A tyrosine on a strand, lying beside a helix rich in nonpolar side chains, was the landmark of this site on a Holliday junction resolvase from Caudoviricetes.

Target sequence: MADAKSELYEIERLGATPVKNSGRGFHKGDAILRTDEDDPETGYFTVDVKEYATSFGVSIKTWTKLQSDAKANSTEPMFKICLGDDEDTRIRVVAMSEKVFLDMWEVYKCQMNT

Starting binder, a 65-residue minibinder: VTKKEVKQMYKSAMSLMNKREILMFMAGVVATKSRAERKGLSEQEVLEAMYAFAEKEFKKARAKQ

Modelled complex:
């Protein structure tokens, strides 16, 4: 597991806001990705940053925990998965629910169908 | 507001945005839908909320031009 500085870098690289008083404030999880950075009540994703050398498995247990945290924040769950030791060359992927992805895709498709 | 009008507003707003802004816009539309549905709003009211969000973002993006 990476140190706190690496996690903060990955949070900031995503454009999310760190949850500073994790477990003690109104928000759960590592970070919140907001639709309006100036309005803390417009958060959409609760982000859990996972940093490993080679792999991370999305499991029922880990997803359900994140889903619970996201629900407490009135948001959707998201993993940010970073694989590899080198900050510059690591693989970075995002995992979200299929429903959320498909809903976003339907909005995106509006650009194509004139 | 009709579904067609909402889709046209999405298109108009996204036409003024870069890739990252489009991603956040899509997330904002879905968040708006989810929050409205959790409040028990009707299908028409949900459509109107999504339109209002998209129009707000369109105007914001247009002002940056």
């Amino acid at each position: 597991m990476a140190d706190a500085k690496s996690e903060l870098y990955e949070i900031e690289r995503l454009g999310a806001t760190p949850v500073k008083n994790s477990g003690r404030g109104f928000h759960k999880g590592d970070a919140i990705l907001r639709t309006d950075e100036d309005d803390p009540e417009t958060g959409y994703f609760t982000v859990d940053v996972k940093e490993y050398a080679t792999s991370f498995g999305v499991s029922i247990k880990t997803w359900t925990k994140l889903q619970s945290d996201a629900k407490a924040n009135s948001t959707e769950p998201m993993f940010k998965i970073c694989l590899g030791d080198d900050e510059d060359t690591r693989i970075r992927v995002v995992a979200m629910s299929e429903k959320v992805f498909l809903d976003m895709w339907e909005v995106y498709k509006c650009q194509m169908n004139t | 507001v009709t579904k067609k009008e909402v889709k046209q507003m999405y298109k108009s707003a996204m036409s003024l945005m870069n890739k990252r802004e489009i991603l956040m816009f899509m997330a904002g539309v879905v968040a708006t839908k989810s929050r409205a549905e959790r409040k028990g709003l009707s299908e028409q009211e949900v459509l109107e909320a999504m339109y209002a969000f998209a129009e707000k973002e369109f105007k914001k993006a247009r002002a940056k031009q």

The binder's second helix lay across the target's Y44, M104 and V107, while its first helix met the target's V107 and C110. All structures and outcomes here came from prediction, and no binding was measured. Each variant carried one or more swaps in the binder and was compared with the baseline, the best design up to that point.

## Variant 1: M14D

M14D was predicted to be very harmful. The binder's M14, in helix 1, had rested against the target's V107, Y108 and Q111, and with aspartate there the binder could not be placed reliably. A carboxylate probably paid too much to shed its water beside this largely nonpolar patch.

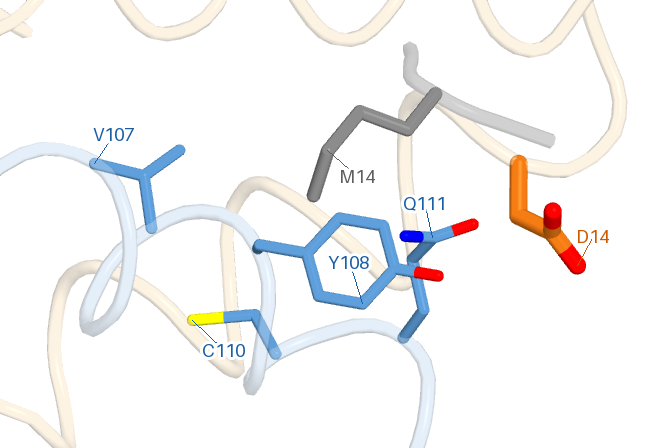
M14D laid onto the earlier pose near target V107, Y108, C110 and Q111, with the old side chain gray, the new one orange and target residues blue. Each close-up shows one of several predicted models, with close polar atoms joined by dashes; a bond that most other predictions lack is treated as absent in the text.

## Variant 2: K60E

K60E was predicted to be helpful and became the baseline. Neither lysine nor glutamate at this helix 3 position kept in touch with the target, so the contacts did not explain the gain.

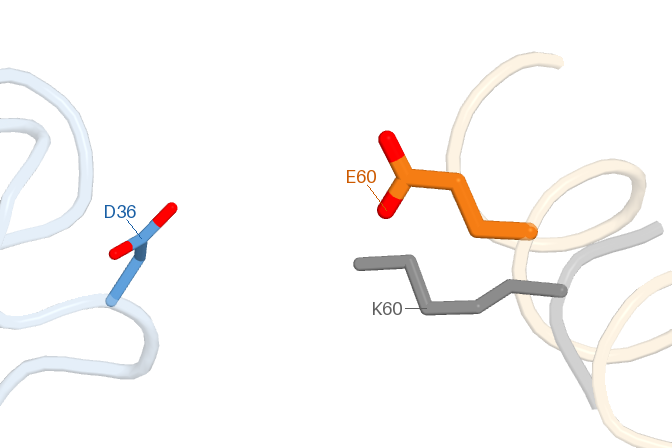
K60E, with target D36.

## Variant 3: Y10I

The prediction for Y10I was strongly harmful. The binder's Y10, in helix 1, had covered the target's V107 and C110, and its replacement left the binding mode uncertain. Isoleucine is hydrophobic too, so the broad ring or its reach probably mattered.

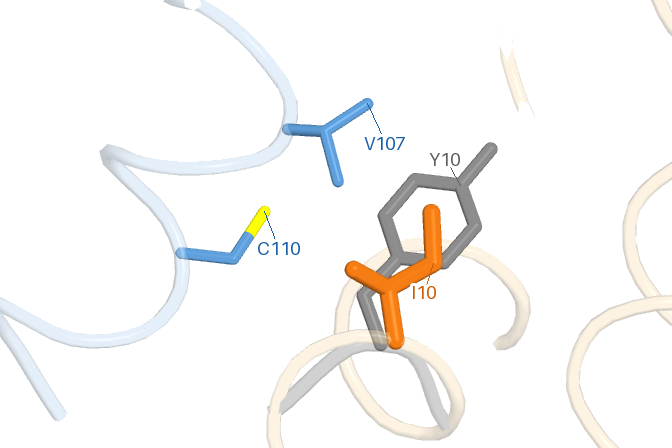
Y10I laid onto the earlier pose, with target V107 and C110.

## Variant 4: V30E+R35K+R38D

Together, V30E+R35K+R38D were predicted to be very harmful, and no dependable complex emerged. In the baseline's helix 2, V30 had sat against the target's V100, D103 and M104, R35 had hydrogen-bonded to the backbone of target E41, G43 and S74, and R38 had grazed target K71 and S74. Placing a carboxylate near the target's D103 was one plausible cost, but no swap could be blamed individually.

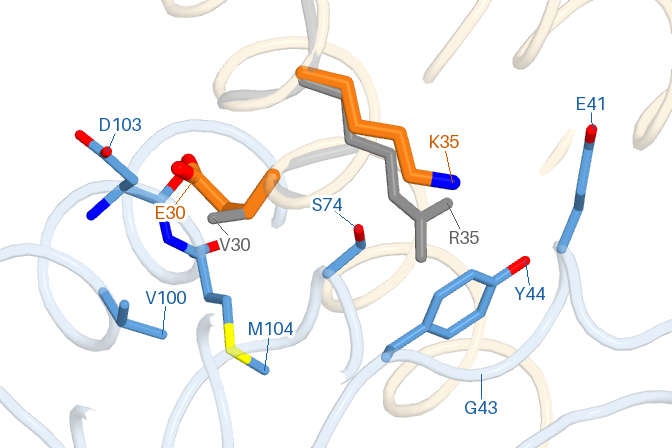
V30E and R35K laid onto the earlier pose, with target residues including E41, G43, S74, V100, D103 and M104.

## Variant 5: V30A

V30A was predicted to be helpful and was carried forward. Alanine only brushed the target's V100, D103 and M104, where valine had pressed against them. Further along helix 2, binder K33 gained contact with target D103, while binder S34 and E37 formed a hydrogen bond and a salt bridge, respectively, with target K99. Binder K11 lost contact with target C110, and binder M14 and I22 with target Y108. The smaller side chain may have let the helix settle toward its polar partners.

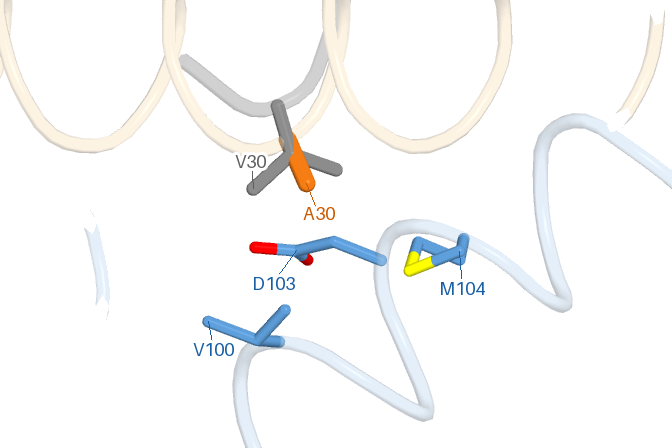
V30A, with target V100, D103 and M104.

## Variant 6: M26A

M26A came out as harmful in the prediction. Methionine at this helix 2 position had spanned the target's M104, V107 and Y108, whereas alanine no longer reached Y108. Binder K11 and M14 gained contact with target C110, and binder I22 with target Y108, while binder M24 lost target R34. These adjustments apparently could not make up for an underfilled hydrophobic patch.

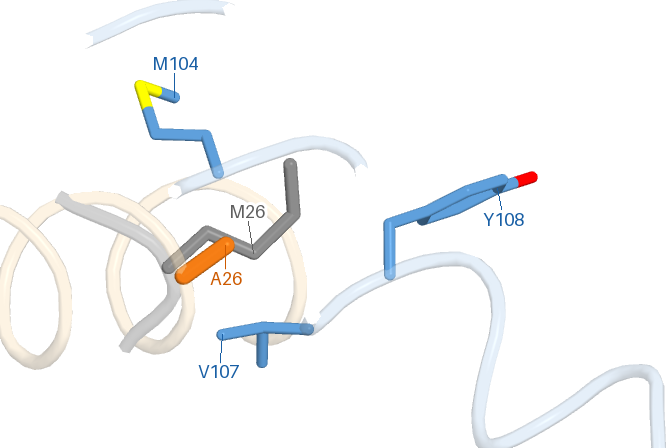
M26A, with target M104, V107 and Y108.

## Variant 7: M50K+E60K+K64R

The combination M50K+E60K+K64R was predicted to be helpful and became the baseline, keeping V30A but undoing K60E. These helix 3 positions had no lasting contact with the target before or after, leaving the gain unexplained. Since opposite swaps at position 60 had each appeared in an improved design, no charge preference could be drawn there.

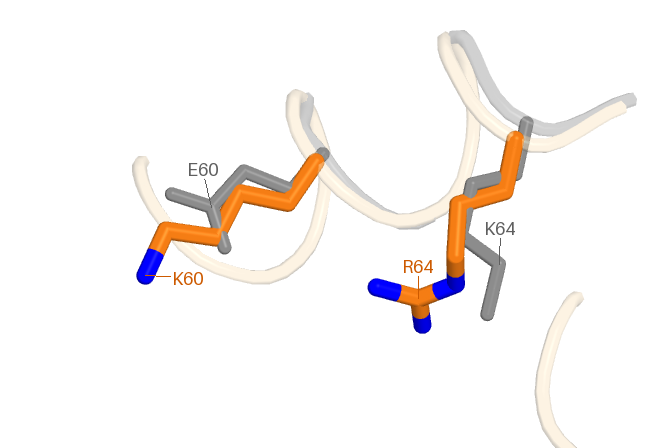
E60K and K64R, with no target residue close enough to be drawn.

## Variant 8: K7E+M26L+K56E

K7E+M26L+K56E was predicted to be harmless, and the baseline stayed. Binder E7 touched target C110 as lysine had, and binder L26 retained methionine's contacts with target M104, V107 and Y108. Position 56 in helix 3 remained out of contact, and binder M14 picked up target Y108. Leucine seemed to supply the nonpolar bulk that alanine had lacked at position 26.

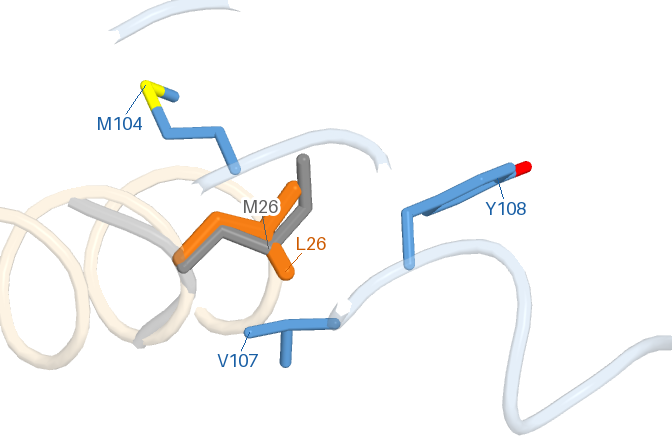
M26L, with target M104, V107 and Y108.

## Variant 9: R35Y

On its own, R35Y was predicted to be severely harmful. The binder's arginine had hydrogen-bonded to the backbone of the target's E41, G43 and S74. Tyrosine made no persistent contact, and the binder shifted position. A guanidinium group can donate to several backbone carbonyls at once, which probably anchored helix 2 to these target loops in a way a phenol could not.

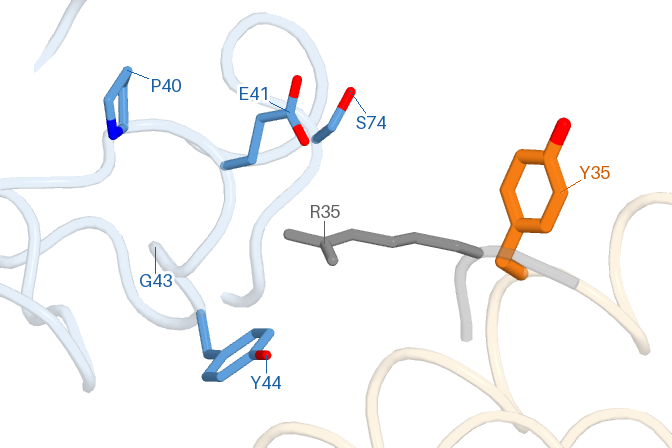
R35Y, with target P40, E41, G43, Y44 and S74.

## Variant 10: M14A

M14A was predicted to be harmless and was not retained. The binder's methionine had touched target V107, C110 and Q111, while alanine kept only Q111. Because shortening the side chain was tolerated, the earlier cost of M14D more likely arose from aspartate itself, through its charge or poor helix propensity.

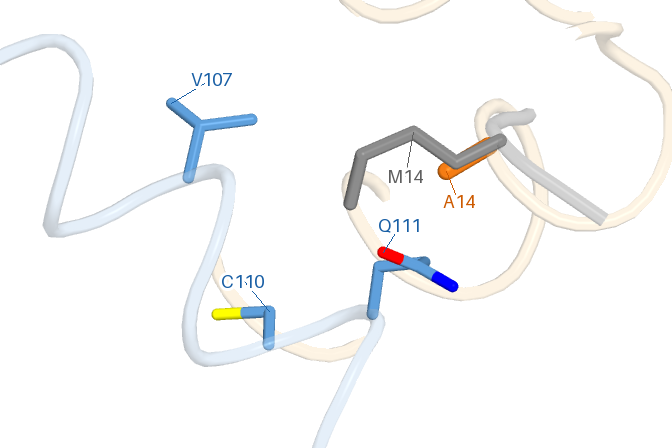
M14A, with target V107, C110 and Q111.

## Variant 11: A30P+K33Y+R38K

A strongly harmful effect was predicted for A30P+K33Y+R38K, with no trustworthy placement of the binder. Binder A30 had skimmed target V100, D103 and M104. Binder K33 had formed a salt bridge with target D103, despite the like charge of target K99 nearby. Binder R38 had paired with target E76 and hydrogen-bonded to the backbone of target T75. Proline could have distorted helix 2, and tyrosine could not keep a salt bridge, but these effects were not separated.

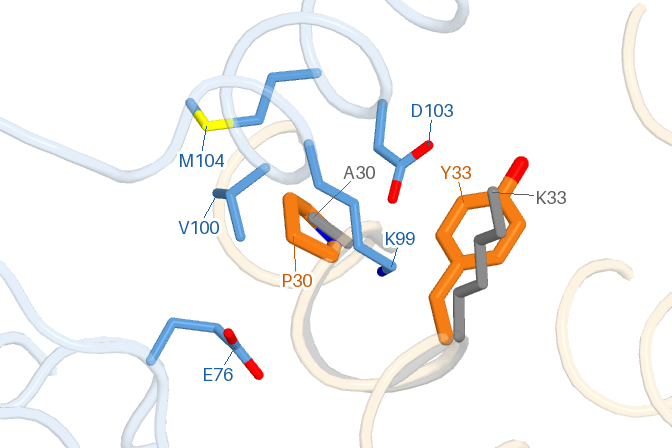
A30P and K33Y laid onto the earlier pose, with target E76, K99, V100, D103 and M104.

## Variant 12: M24I+A30L+K33R

M24I+A30L+K33R was predicted to be very harmful, leaving the complex poorly defined. The binder's M24, in helix 2, had nestled among target L33, R34, T35 and Y44, and branched isoleucine may have fitted less well. K33R kept the positive charge facing target D103, while A30L added bulk beside target V100 and M104, where trimming had helped. Crowding was a reasonable but unconfirmed explanation.

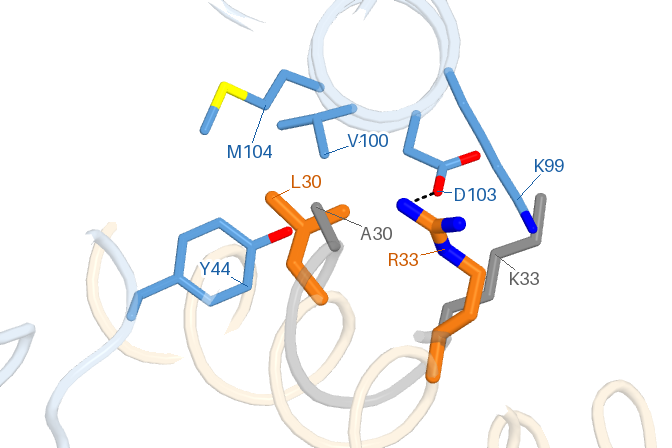
K33R and A30L, with target Y44, K99, V100, D103 and M104.

## Variant 13: K7L

K7L was harmless in the prediction, so the baseline stood. Leucine in helix 1 met target C110 just as lysine had, suggesting that this contact needed no charge. A new salt bridge between binder K3 and target E106 brought no net gain.

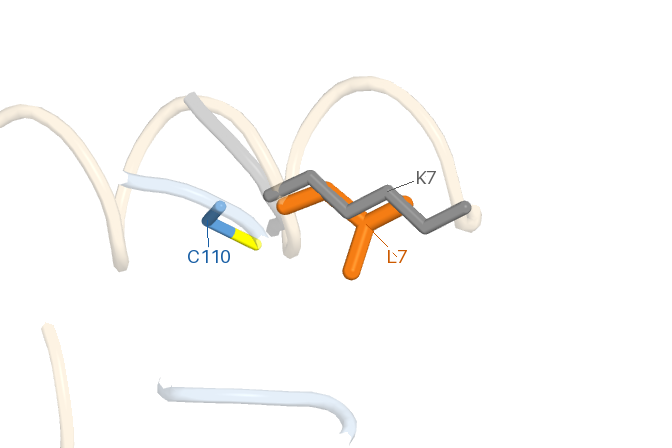
K7L, with target C110.

## Variant 14: K7R+M24E+A30K

K7R+M24E+A30K was predicted to be highly harmful, and the binder found no convincing position. Binder K7, beside target C110, had already tolerated other side chains. Suspicion therefore fell more on the charges introduced at binder position 24, against target L33 and Y44, and position 30, beside target V100 and M104, though neither was tested alone.

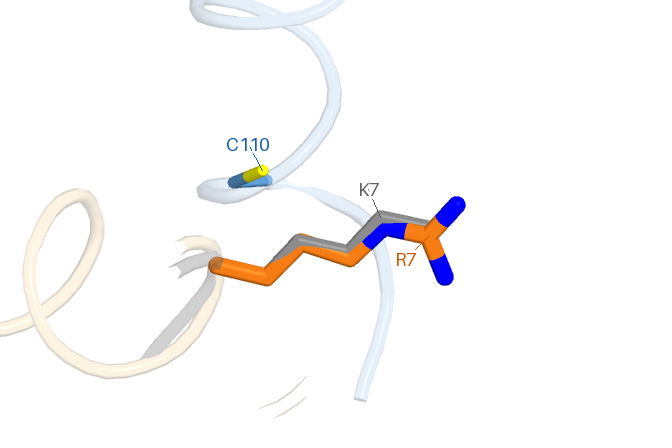
K7R laid onto the earlier pose, with target C110.

## Variant 15: L23I+F25Q+A30L

For L23I+F25Q+A30L, the predicted effect was very harmful, with no reliable binding mode. In helix 2, binder L23 had only grazed target M104, while binder F25 had leaned on target V107. Replacing that ring with a polar amide could have weakened the hydrophobic cover, and leucine could have crowded position 30. Their shares of the loss remained unknown.

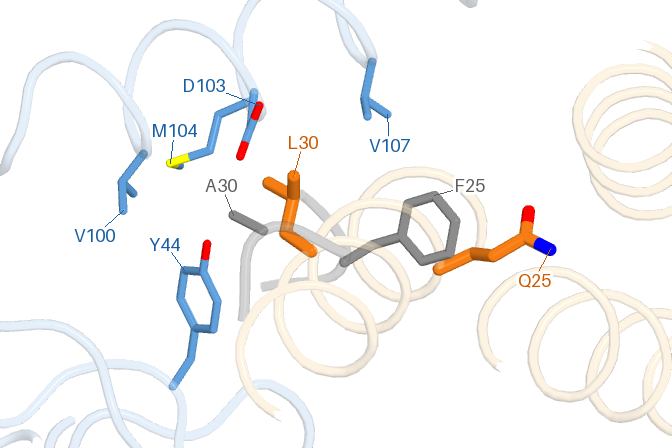
A30L and F25Q, with target Y44, V100, D103, M104 and V107.

## Variant 16: K11G

K11G was predicted to be harmless and was not carried forward. The helix 1 lysine had made only glancing contact with target C110, N113 and T114. Glycine stayed near C110 and T114, and binder M14 gained target Y108. The lysine apparently contributed little at this edge of the site.

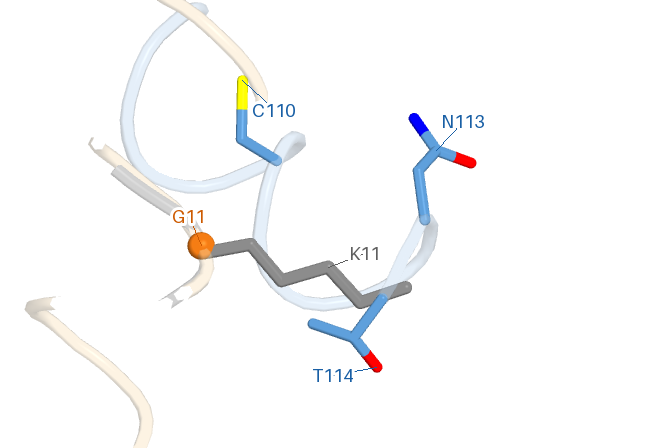
K11G, with target C110, N113 and T114.

## Variant 17: A27M

A27M was predicted to be harmful. Alanine in helix 2 had fitted against the target's Y44 and F45, and methionine additionally reached target L33, T35 and M104. Binder M24 lost target R34, while binder M14 gained target Y108. More contact did not mean a better design, probably because the longer side chain crowded a snug fit.

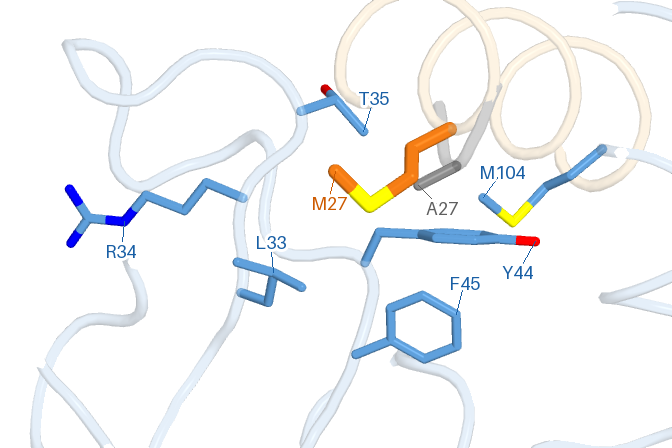
A27M, with target L33, R34, T35, Y44, F45 and M104.

## Variant 18: K7M

The prediction for K7M was harmless, leaving the baseline unchanged. Methionine preserved the contact with target C110, which binder K11 now also met, and binder M14 gained target Y108. As with leucine, a nonpolar side chain here offered no evident advantage.

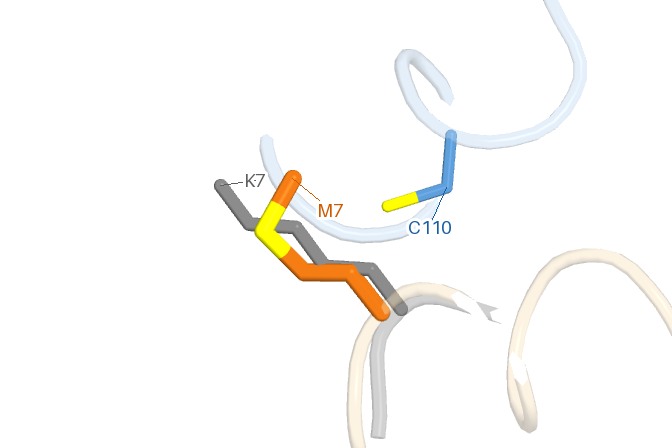
K7M, with target C110.

## Variant 19: I22N+M26L+A27F

I22N+M26L+A27F was predicted to be severely harmful, and the binder's placement became uncertain. Binder I22 had lightly touched target Y108 and Q111, and M26L, facing target M104, V107 and Y108, had been tolerated in another combination. A phenyl ring in the small space against target Y44 and F45 was the likeliest problem, given A27M, although I22N could have contributed.

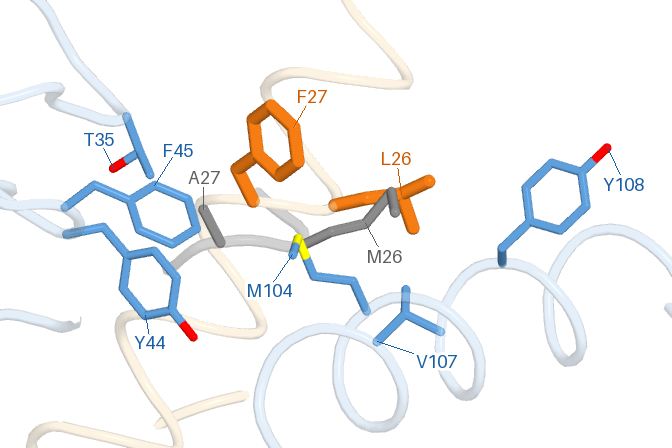
A27F and M26L laid onto the earlier pose, with target T35, Y44, F45, M104, V107 and Y108.

## The overall best design

Variant 7 was the best design, differing from the start by V30A+M50K+K64R. It was predicted to be far better than the starting binder, with a confidently modelled interface.

Final sequence: VTKKEVKQMYKSAMSLMNKREILMFMAGVAATKSRAERKGLSEQEVLEAKYAFAEKEFKKARARQ

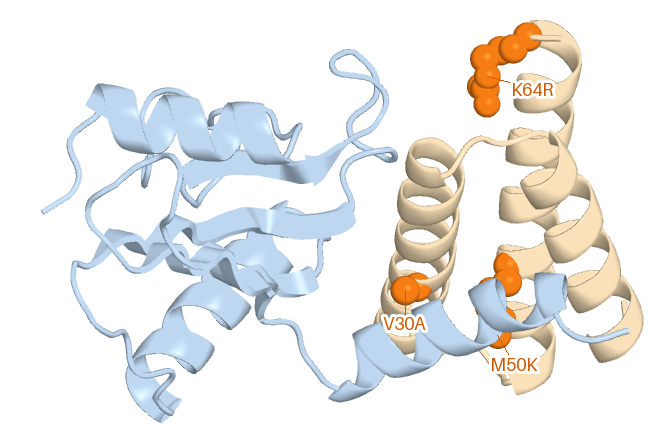
The final complex, with the target pale blue, the binder pale orange and side chains that differ from the start as orange spheres.

## What this target wanted

The predictions favored a binder that covered the target's nonpolar helix face, with an aromatic ring at binder position 10 against target V107 and C110, and methionine or leucine at position 26 against target M104, V107 and Y108. Binder M24, F25, V29, A31 and F53 completed the cover around target Y44 and V107, although none was tested alone. Alanine was favored at binder positions 27 and 30, where room appeared limited.

Among the polar contacts, the predictions most clearly favored keeping binder R35 against the target's loop backbone. Binder K33, S34, E37 and R38 supplied partners for target D103, K99 and E76, and binder R20 bonded to the backbone of target L14 and G15, with their individual worth untested. Binder positions 7 and 11 appeared permissive, and position 14 accepted alanine. The changes to avoid, by these predictions, were aspartate at position 14, isoleucine at 10, alanine at 26, tyrosine at 35, and added bulk at 27 and probably at 30.